The target is a DUF4258 domain-containing protein from Candidatus Woesearchaeota archaeon.

Here is its sequence: MIEISVHARVAMSEDGISEEEINMCLERGELEIKQLVQEEMRYGKQLEFKDKTIMVIYTYRKEGTRVITAYLIRRKKWQQNK

And here is our starting antibody Fv, with heavy chain (HC) and light chain (LC) each numbered sequentially: VH: QVQLQESGPGLVKPSETLSLTCTVSGGSVSDSSYSWGWIRQPPGKGLEWIGSIDYNGNTYYNPSLKSRVTISVDTSKNQFSLKMNSMTAADTAVYYCARAQQLYDEDILLPIHGPIDYWGQGTLVTVSS VL: QSALTQPPSVSGAPGQRVAISCTGSSADVRISDEVHWYQQLPRTAPKLLIYGNNKRASGVPDRFSGSQSGTSASLVITGLQPEDEADYFCQSNELPTLGIVFGTGTKVTVL

Predicted structure:
């Protein structure tokens, strides 16, 4: 079972990340981060999509995987927007 | 007042392993406010971060060096260490140990490196046969 | 190649203003918006100069200032002094790896 935290849902909305993209990243992504934070192991997987690359930060609980946050780490094009 | 001192060989043969130790005085390698790292600088060139370790034992490595680098801590001696395998002439550099503040990023909910507030004096390591 | 690019050198006469840019490269790697700056005097270890984009480390004169906007950060030295002749490096984090990245370095020459 995958649970998405309130923080993660806000982050997903801000960066335009869908639940489908979260699920695909957890299934197929590359594990890049493994850190002990406040006595909890946190993991980060990355997956490249056509127009972006996302990071999904998650941990394991009794009920399954809990998504803690998610964010964009790359876009396909560089922008200097004001 | 914190001081960092590198120790280890100044000369390493090609293909051999570099081992360096940093001794910390005036502070603790177990302090949750900091991470402890290694940075190198080839003569006349820029700075390259090698990797770091924090109080929980989390390690962080430069991806270009990750396959041949190990950083560890010995809390009983208040030291941290660098091992780098398969040394070549391109690895000739001054090696610095360093203390970075540990920051917590509230957006990604993970620790990140803050400023490096103490540096060792550096030790020249030459890779030559 | 570093994800943070700096001009290789800048120069100025004593009393002048110089600025050093630190720019995210055209690579698409996301970098933290927290930038720190280090001064490296000849044949010495670097030392912290500016942290958190714009805060001066202890003992740093107020002629040094920093700022950050978008993908670019800047270190400004006003009232340039002969002792400011050094190498300057910016530093941030690469978010895919949580690793430290240094800028390419800038030599400041006082004319």

Every structure and binding effect that follows is computed, not measured in a laboratory.

We begin with HC Tyr104→Asp versus the parent, our best design so far: predicted to be far weaker. In the parent, this CDR-H3 tyrosine hydrogen-bonds to target Arg42. You might expect aspartate to suit an arginine, yet the variant cannot be placed reliably on the target. Perhaps reach and bulk matter more here than charge. We keep the tyrosine.

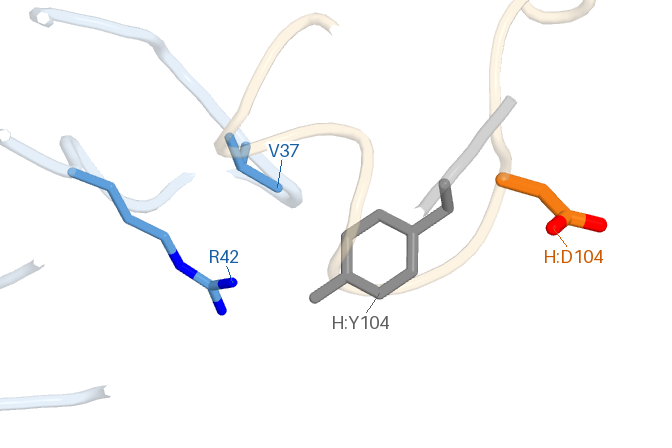
HC Tyr104→Asp is overlaid on the parent's pose, with the old side chain gray, the new one orange, and target Val37 and Arg42 blue. In every panel, a dashed line is a polar contact in that particular model; the text follows the consensus of the predictions, so the two can differ.

Next, HC Leu110→Phe with HC Pro111→Leu probably makes little difference to predicted binding. The phenylalanine keeps the old leucine's packing against target Ile33, Arg42 and Ile57, the new leucine still meets target Val37, and both reach target Gln35. But the pose shifts: HC Tyr60 stops packing against Gln35, and HC Asp107 loses its backbone hydrogen bonds to target His7 and Thr69. Gains and losses seem to cancel, and the parent stays.

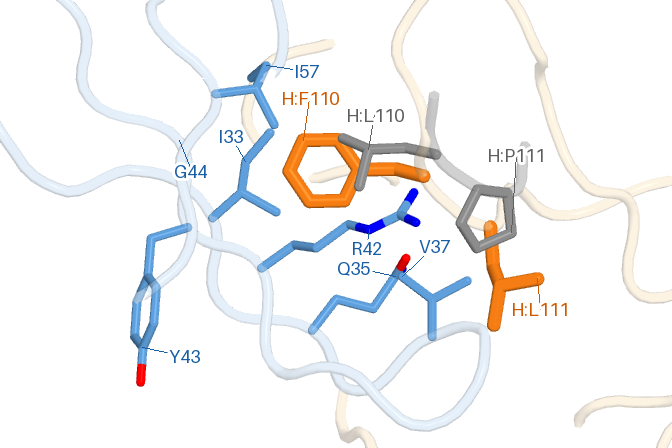
HC Leu110→Phe and HC Pro111→Leu appear with target Ile33, Gln35, Val37, Arg42 and Ile57.

When introduced into this binder, HC Leu109→Tyr is predicted to impair binding. Either residue rests against target His7 and Ile68 and hydrogen-bonds through its backbone to target Arg42. The contacts don't explain the decline. Leucine stays.

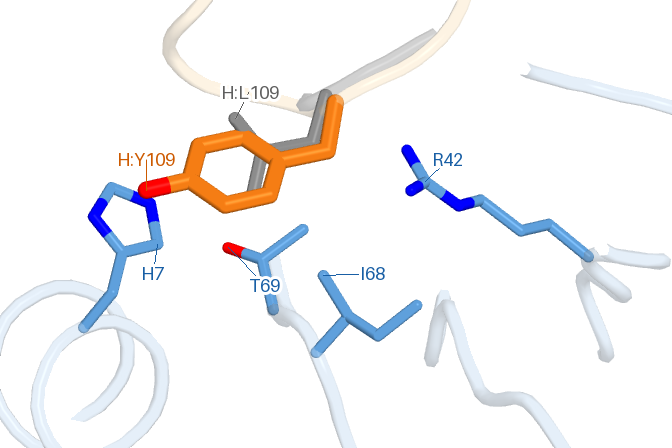
Here is HC Leu109→Tyr with target His7, Arg42, Ile68 and Thr69.

For HC Tyr104→Lys with HC Leu109→Thr, computed affinity shows a large decline from the parent. The original residues both bond to target Arg42, and the variant has no trustworthy docking arrangement. Lysine may be repelled by that arginine, and threonine may cover target His7 and Ile68 poorly. We can't separate the effects, and take neither swap.

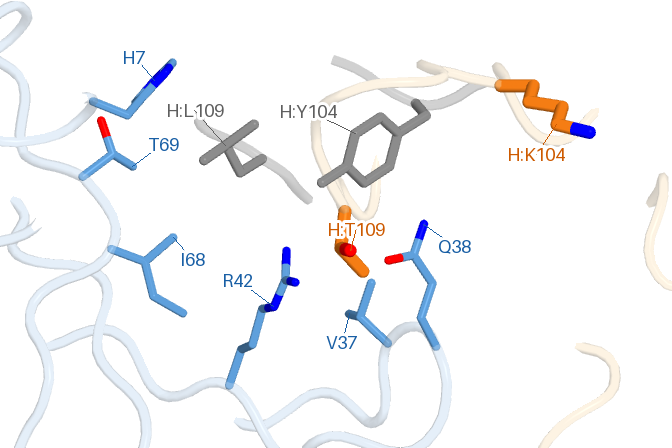
HC Tyr104→Lys and HC Leu109→Thr are overlaid on the parent's pose near target His7, Val37, Arg42 and Ile68.

The variant with HC Asp107→Asn and LC Leu98→Asp is built from the same parent, and is modelled as neither stronger nor weaker. HC Asn107 keeps the backbone bond to target Thr69, while HC Glu106 takes over the one to target His7. LC residue 98 lets go of target Ile33, and LC Arg30 loses its salt bridge to target Asp15. Those losses appear tolerable in this combination, but we carry nothing forward.

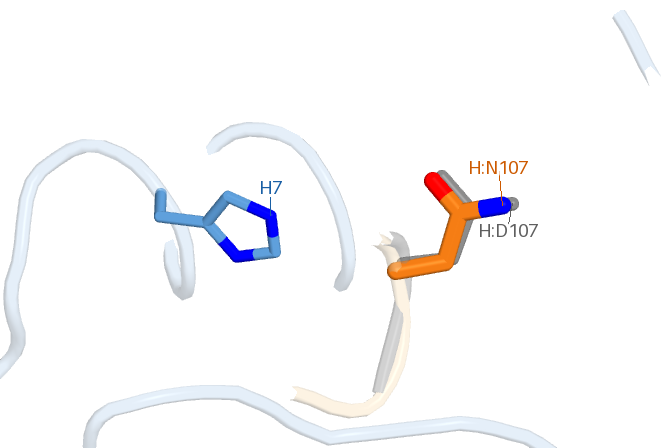
HC Asp107→Asn is shown beside target His7.

Against the target, LC Ser26→Asn is expected to perform on par with the parent. This CDR-L1 serine has no lasting contact, and asparagine only grazes target Trp78, presumably too lightly to matter. The parent stands.

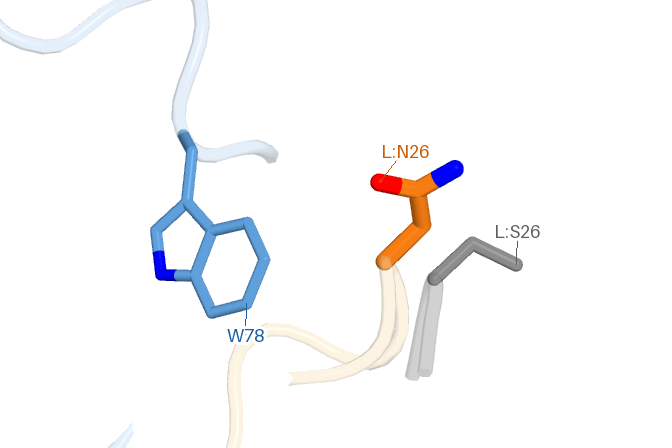
This view shows LC Ser26→Asn and target Trp78.

Now LC Pro96→Glu plus LC Leu98→Lys versus the parent: weaker, by prediction. In CDR-L3, glutamate keeps proline's packing against target Ile73 but loses its backbone bond to target Gln46. Lysine trades leucine's hydrophobic contact with target Ile33 for a hydrogen bond to target Tyr71. That bond apparently doesn't repay the losses, though either swap could be responsible. We drop both.

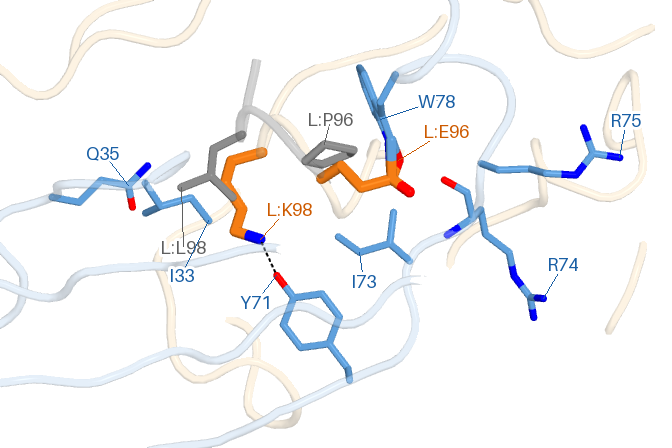
LC Pro96→Glu and LC Leu98→Lys appear with target Ile33, Gln35, Tyr71 and Ile73.

LC Asp28→Asn with LC Arg30→Gly probably impairs binding, as modelled. The arginine forms a salt bridge with target Asp15, hydrogen-bonds to the backbones of target Leu72 and Ile73, and leans on Ile73. Glycine merely brushes target Arg75, and asparagine gives up the aspartate's contact with target Arg74. LC Leu95 picks up target Tyr71 and replaces LC Pro96 against Ile73, seemingly without compensating. Neither swap is kept.

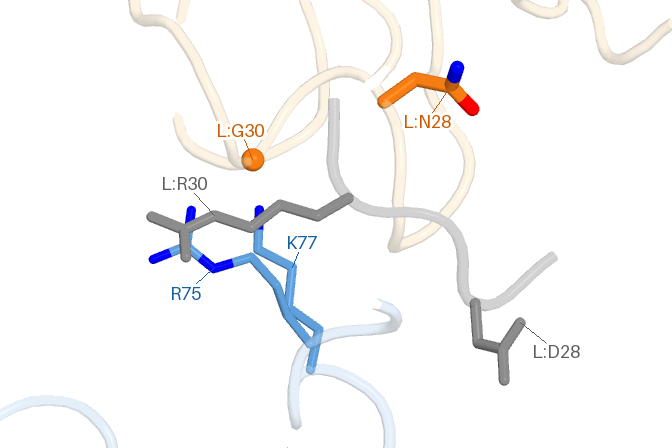
LC Asp28→Asn and LC Arg30→Gly are drawn with target Arg75 and Lys77, the parent overlaid on the variant's pose.

Introducing HC Asn56→Gly impairs predicted binding to the target. This CDR-H2 asparagine lies against target Leu36 and hydrogen-bonds to its backbone. Glycine has no side chain and holds neither contact, which likely accounts for the drop. We retain the asparagine.

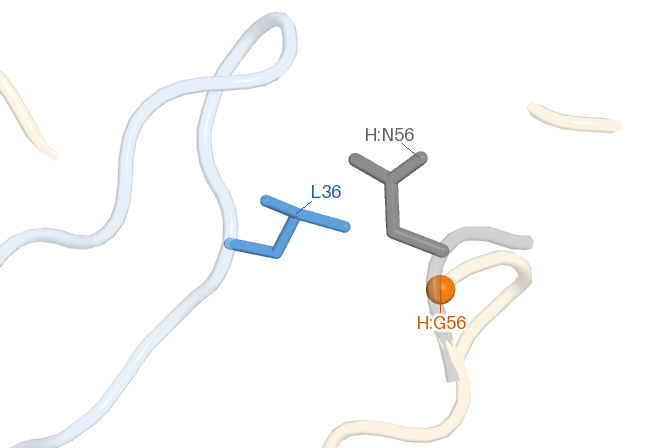
Here we see HC Asn56→Gly and target Leu36.

With HC Leu110→Lys and LC Pro96→Gly, predicted affinity falls far below the parent's. No dependable placement emerges, so we reason from the old contacts. Lysine would bring positive charge among target Ile33, Ile57 and Arg42, while glycine might loosen the loop that meets target Gln46 and Ile73. This trial can't divide the blame, and both swaps go.

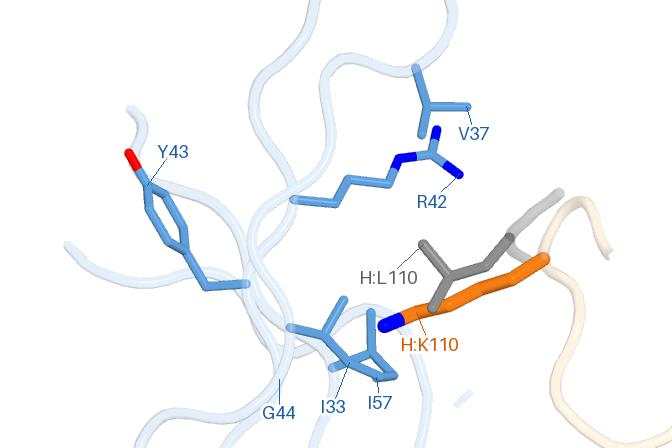
HC Leu110→Lys is overlaid on the parent's pose among target Ile33, Val37, Arg42 and Ile57.

Built from the parent, the HC Leu110→Arg variant is computed to be the far weaker binder. Here a single swap leaves the complex without a convincing pose. Leucine and phenylalanine both fit against target Ile33, Ile57 and Arg42, so I infer that this spot accepts hydrophobic groups and resists positive charge. Leucine remains.

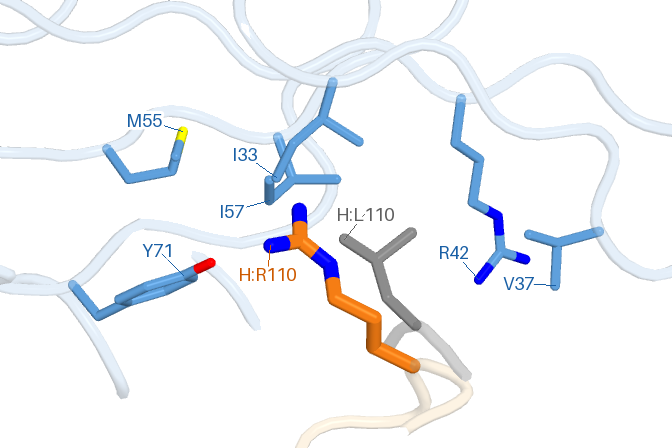
HC Leu110→Arg is overlaid on the parent's pose with target Ile33, Arg42, Met55, Ile57 and Tyr71.

Against the target, LC Val29→Trp is predicted to perform better than the parent. Both side chains only skim target Ile73 and Arg74, so direct contacts don't explain it. Elsewhere, LC Leu95 gains packing against target Tyr71, suggesting that the larger ring may act indirectly, by adjusting the light-chain loops. This variant becomes the parent.

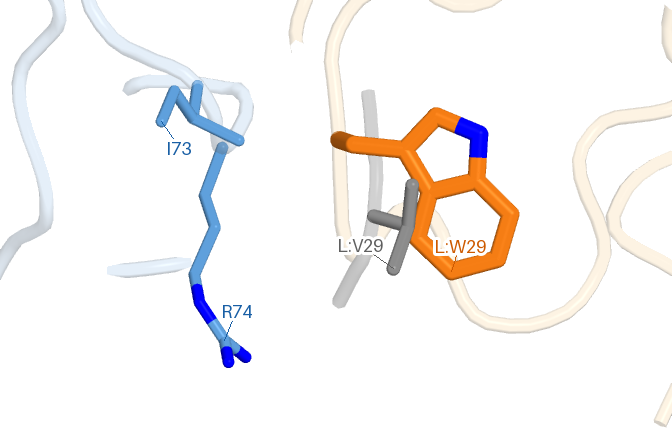
LC Val29→Trp is shown with target Ile73 and Arg74.

LC Asp28→Asn alone versus this parent: equivalent in predicted binding. The aspartate now has a salt bridge to target Arg74, which asparagine loses, while HC Asn58 gains a hydrogen bond to target Gln35. We leave the swap out. Its neutrality points to LC Arg30→Gly as the likelier cause of the earlier pair's decline, although the parent has since changed.

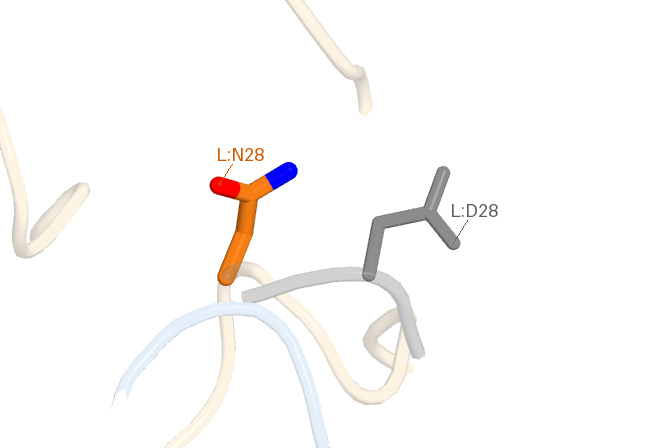
LC Asp28→Asn is shown with the parent overlaid on the variant's pose and no target residue close enough to draw.

HC Asp107→Tyr probably improves binding, according to the prediction. The backbone bonds to target His7 and Thr69 survive, and now the side chain joins in. It packs against target Ala11, Asp15 and Tyr71, and hydrogen-bonds to Asp15 and the backbone of Ala11. A ring tipped with a hydroxyl plausibly suits this acidic helix better than another negative charge does. We carry it forward.

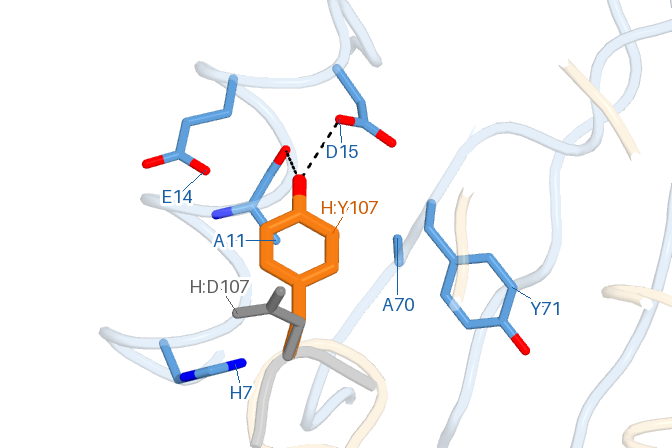
HC Asp107→Tyr appears with target His7, Ala11, Glu14, Asp15 and Tyr71.

When introduced together, LC Asp28→Asn and LC Asp33→Trp improve predicted binding. Neither position holds a stable target contact before or after, so the contacts offer no explanation. The asparagine swap is neutral on the previous parent, but the tryptophan is never tested alone, so the credit stays with the pair. We keep both.

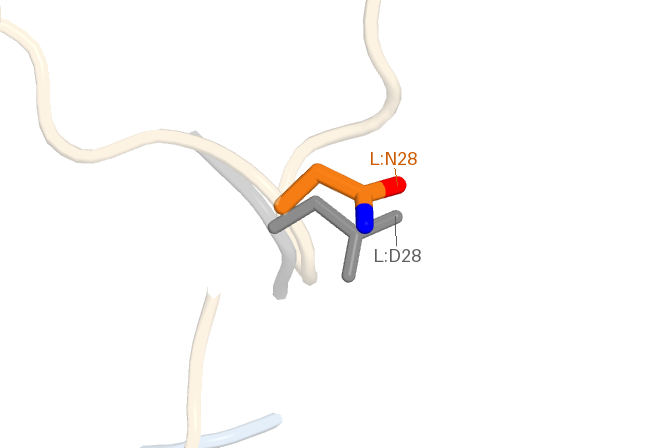
LC Asp28→Asn is shown with no target residue near enough to draw.

That gives us the best design overall, carrying HC Asp107→Tyr, LC Asp28→Asn, LC Val29→Trp and LC Asp33→Trp. It is predicted to bind far better than the start, with a confidently modelled interface.

Here is its sequence: VH: QVQLQESGPGLVKPSETLSLTCTVSGGSVSDSSYSWGWIRQPPGKGLEWIGSIDYNGNTYYNPSLKSRVTISVDTSKNQFSLKMNSMTAADTAVYYCARAQQLYDEYILLPIHGPIDYWGQGTLVTVSS VL: QSALTQPPSVSGAPGQRVAISCTGSSANWRISWEVHWYQQLPRTAPKLLIYGNNKRASGVPDRFSGSQSGTSASLVITGLQPEDEADYFCQSNELPTLGIVFGTGTKVTVL

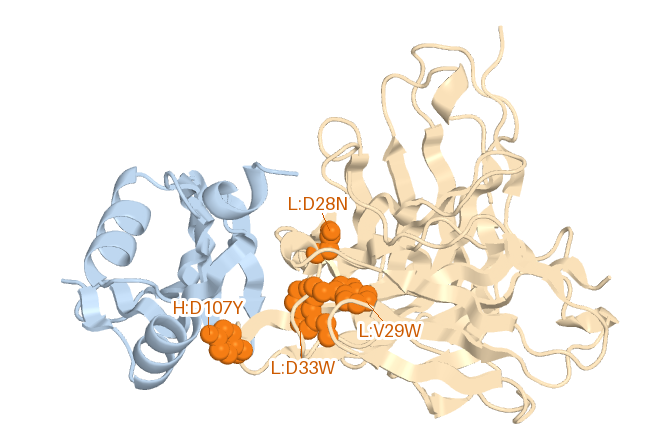
The whole final complex shows the target in pale blue, the binder in pale orange, and side chains changed from the start as orange spheres.

So what does this target want? The predictions favor an interface centered on CDR-H3. That means tyrosine at HC 104 for target Arg42, tyrosine at HC 107 for target Ala11 and Asp15, leucine at HC 109 for target His7 and Ile68, and a hydrophobic side chain at HC 110 for target Ile33 and Ile57. HC Ile108 and HC Pro111 add nonpolar packing. In CDR-H2, they favor asparagine at HC 56, bonding to the backbone of target Leu36, with HC Asn58 and HC Tyr60 against target Gln35.

In the light chain, they favor keeping LC Arg30, which pairs with target Asp15, and adding LC Trp29 and the combination of LC Asn28 and LC Trp33, whose benefits appear indirect.

They argue against positive charge at HC 110, a charged replacement at HC 104, tyrosine at HC 109 and glycine at HC 56. With less certainty, because the swaps come in pairs, they also discourage glycine at LC 30 and charging LC 96 and LC 98 together.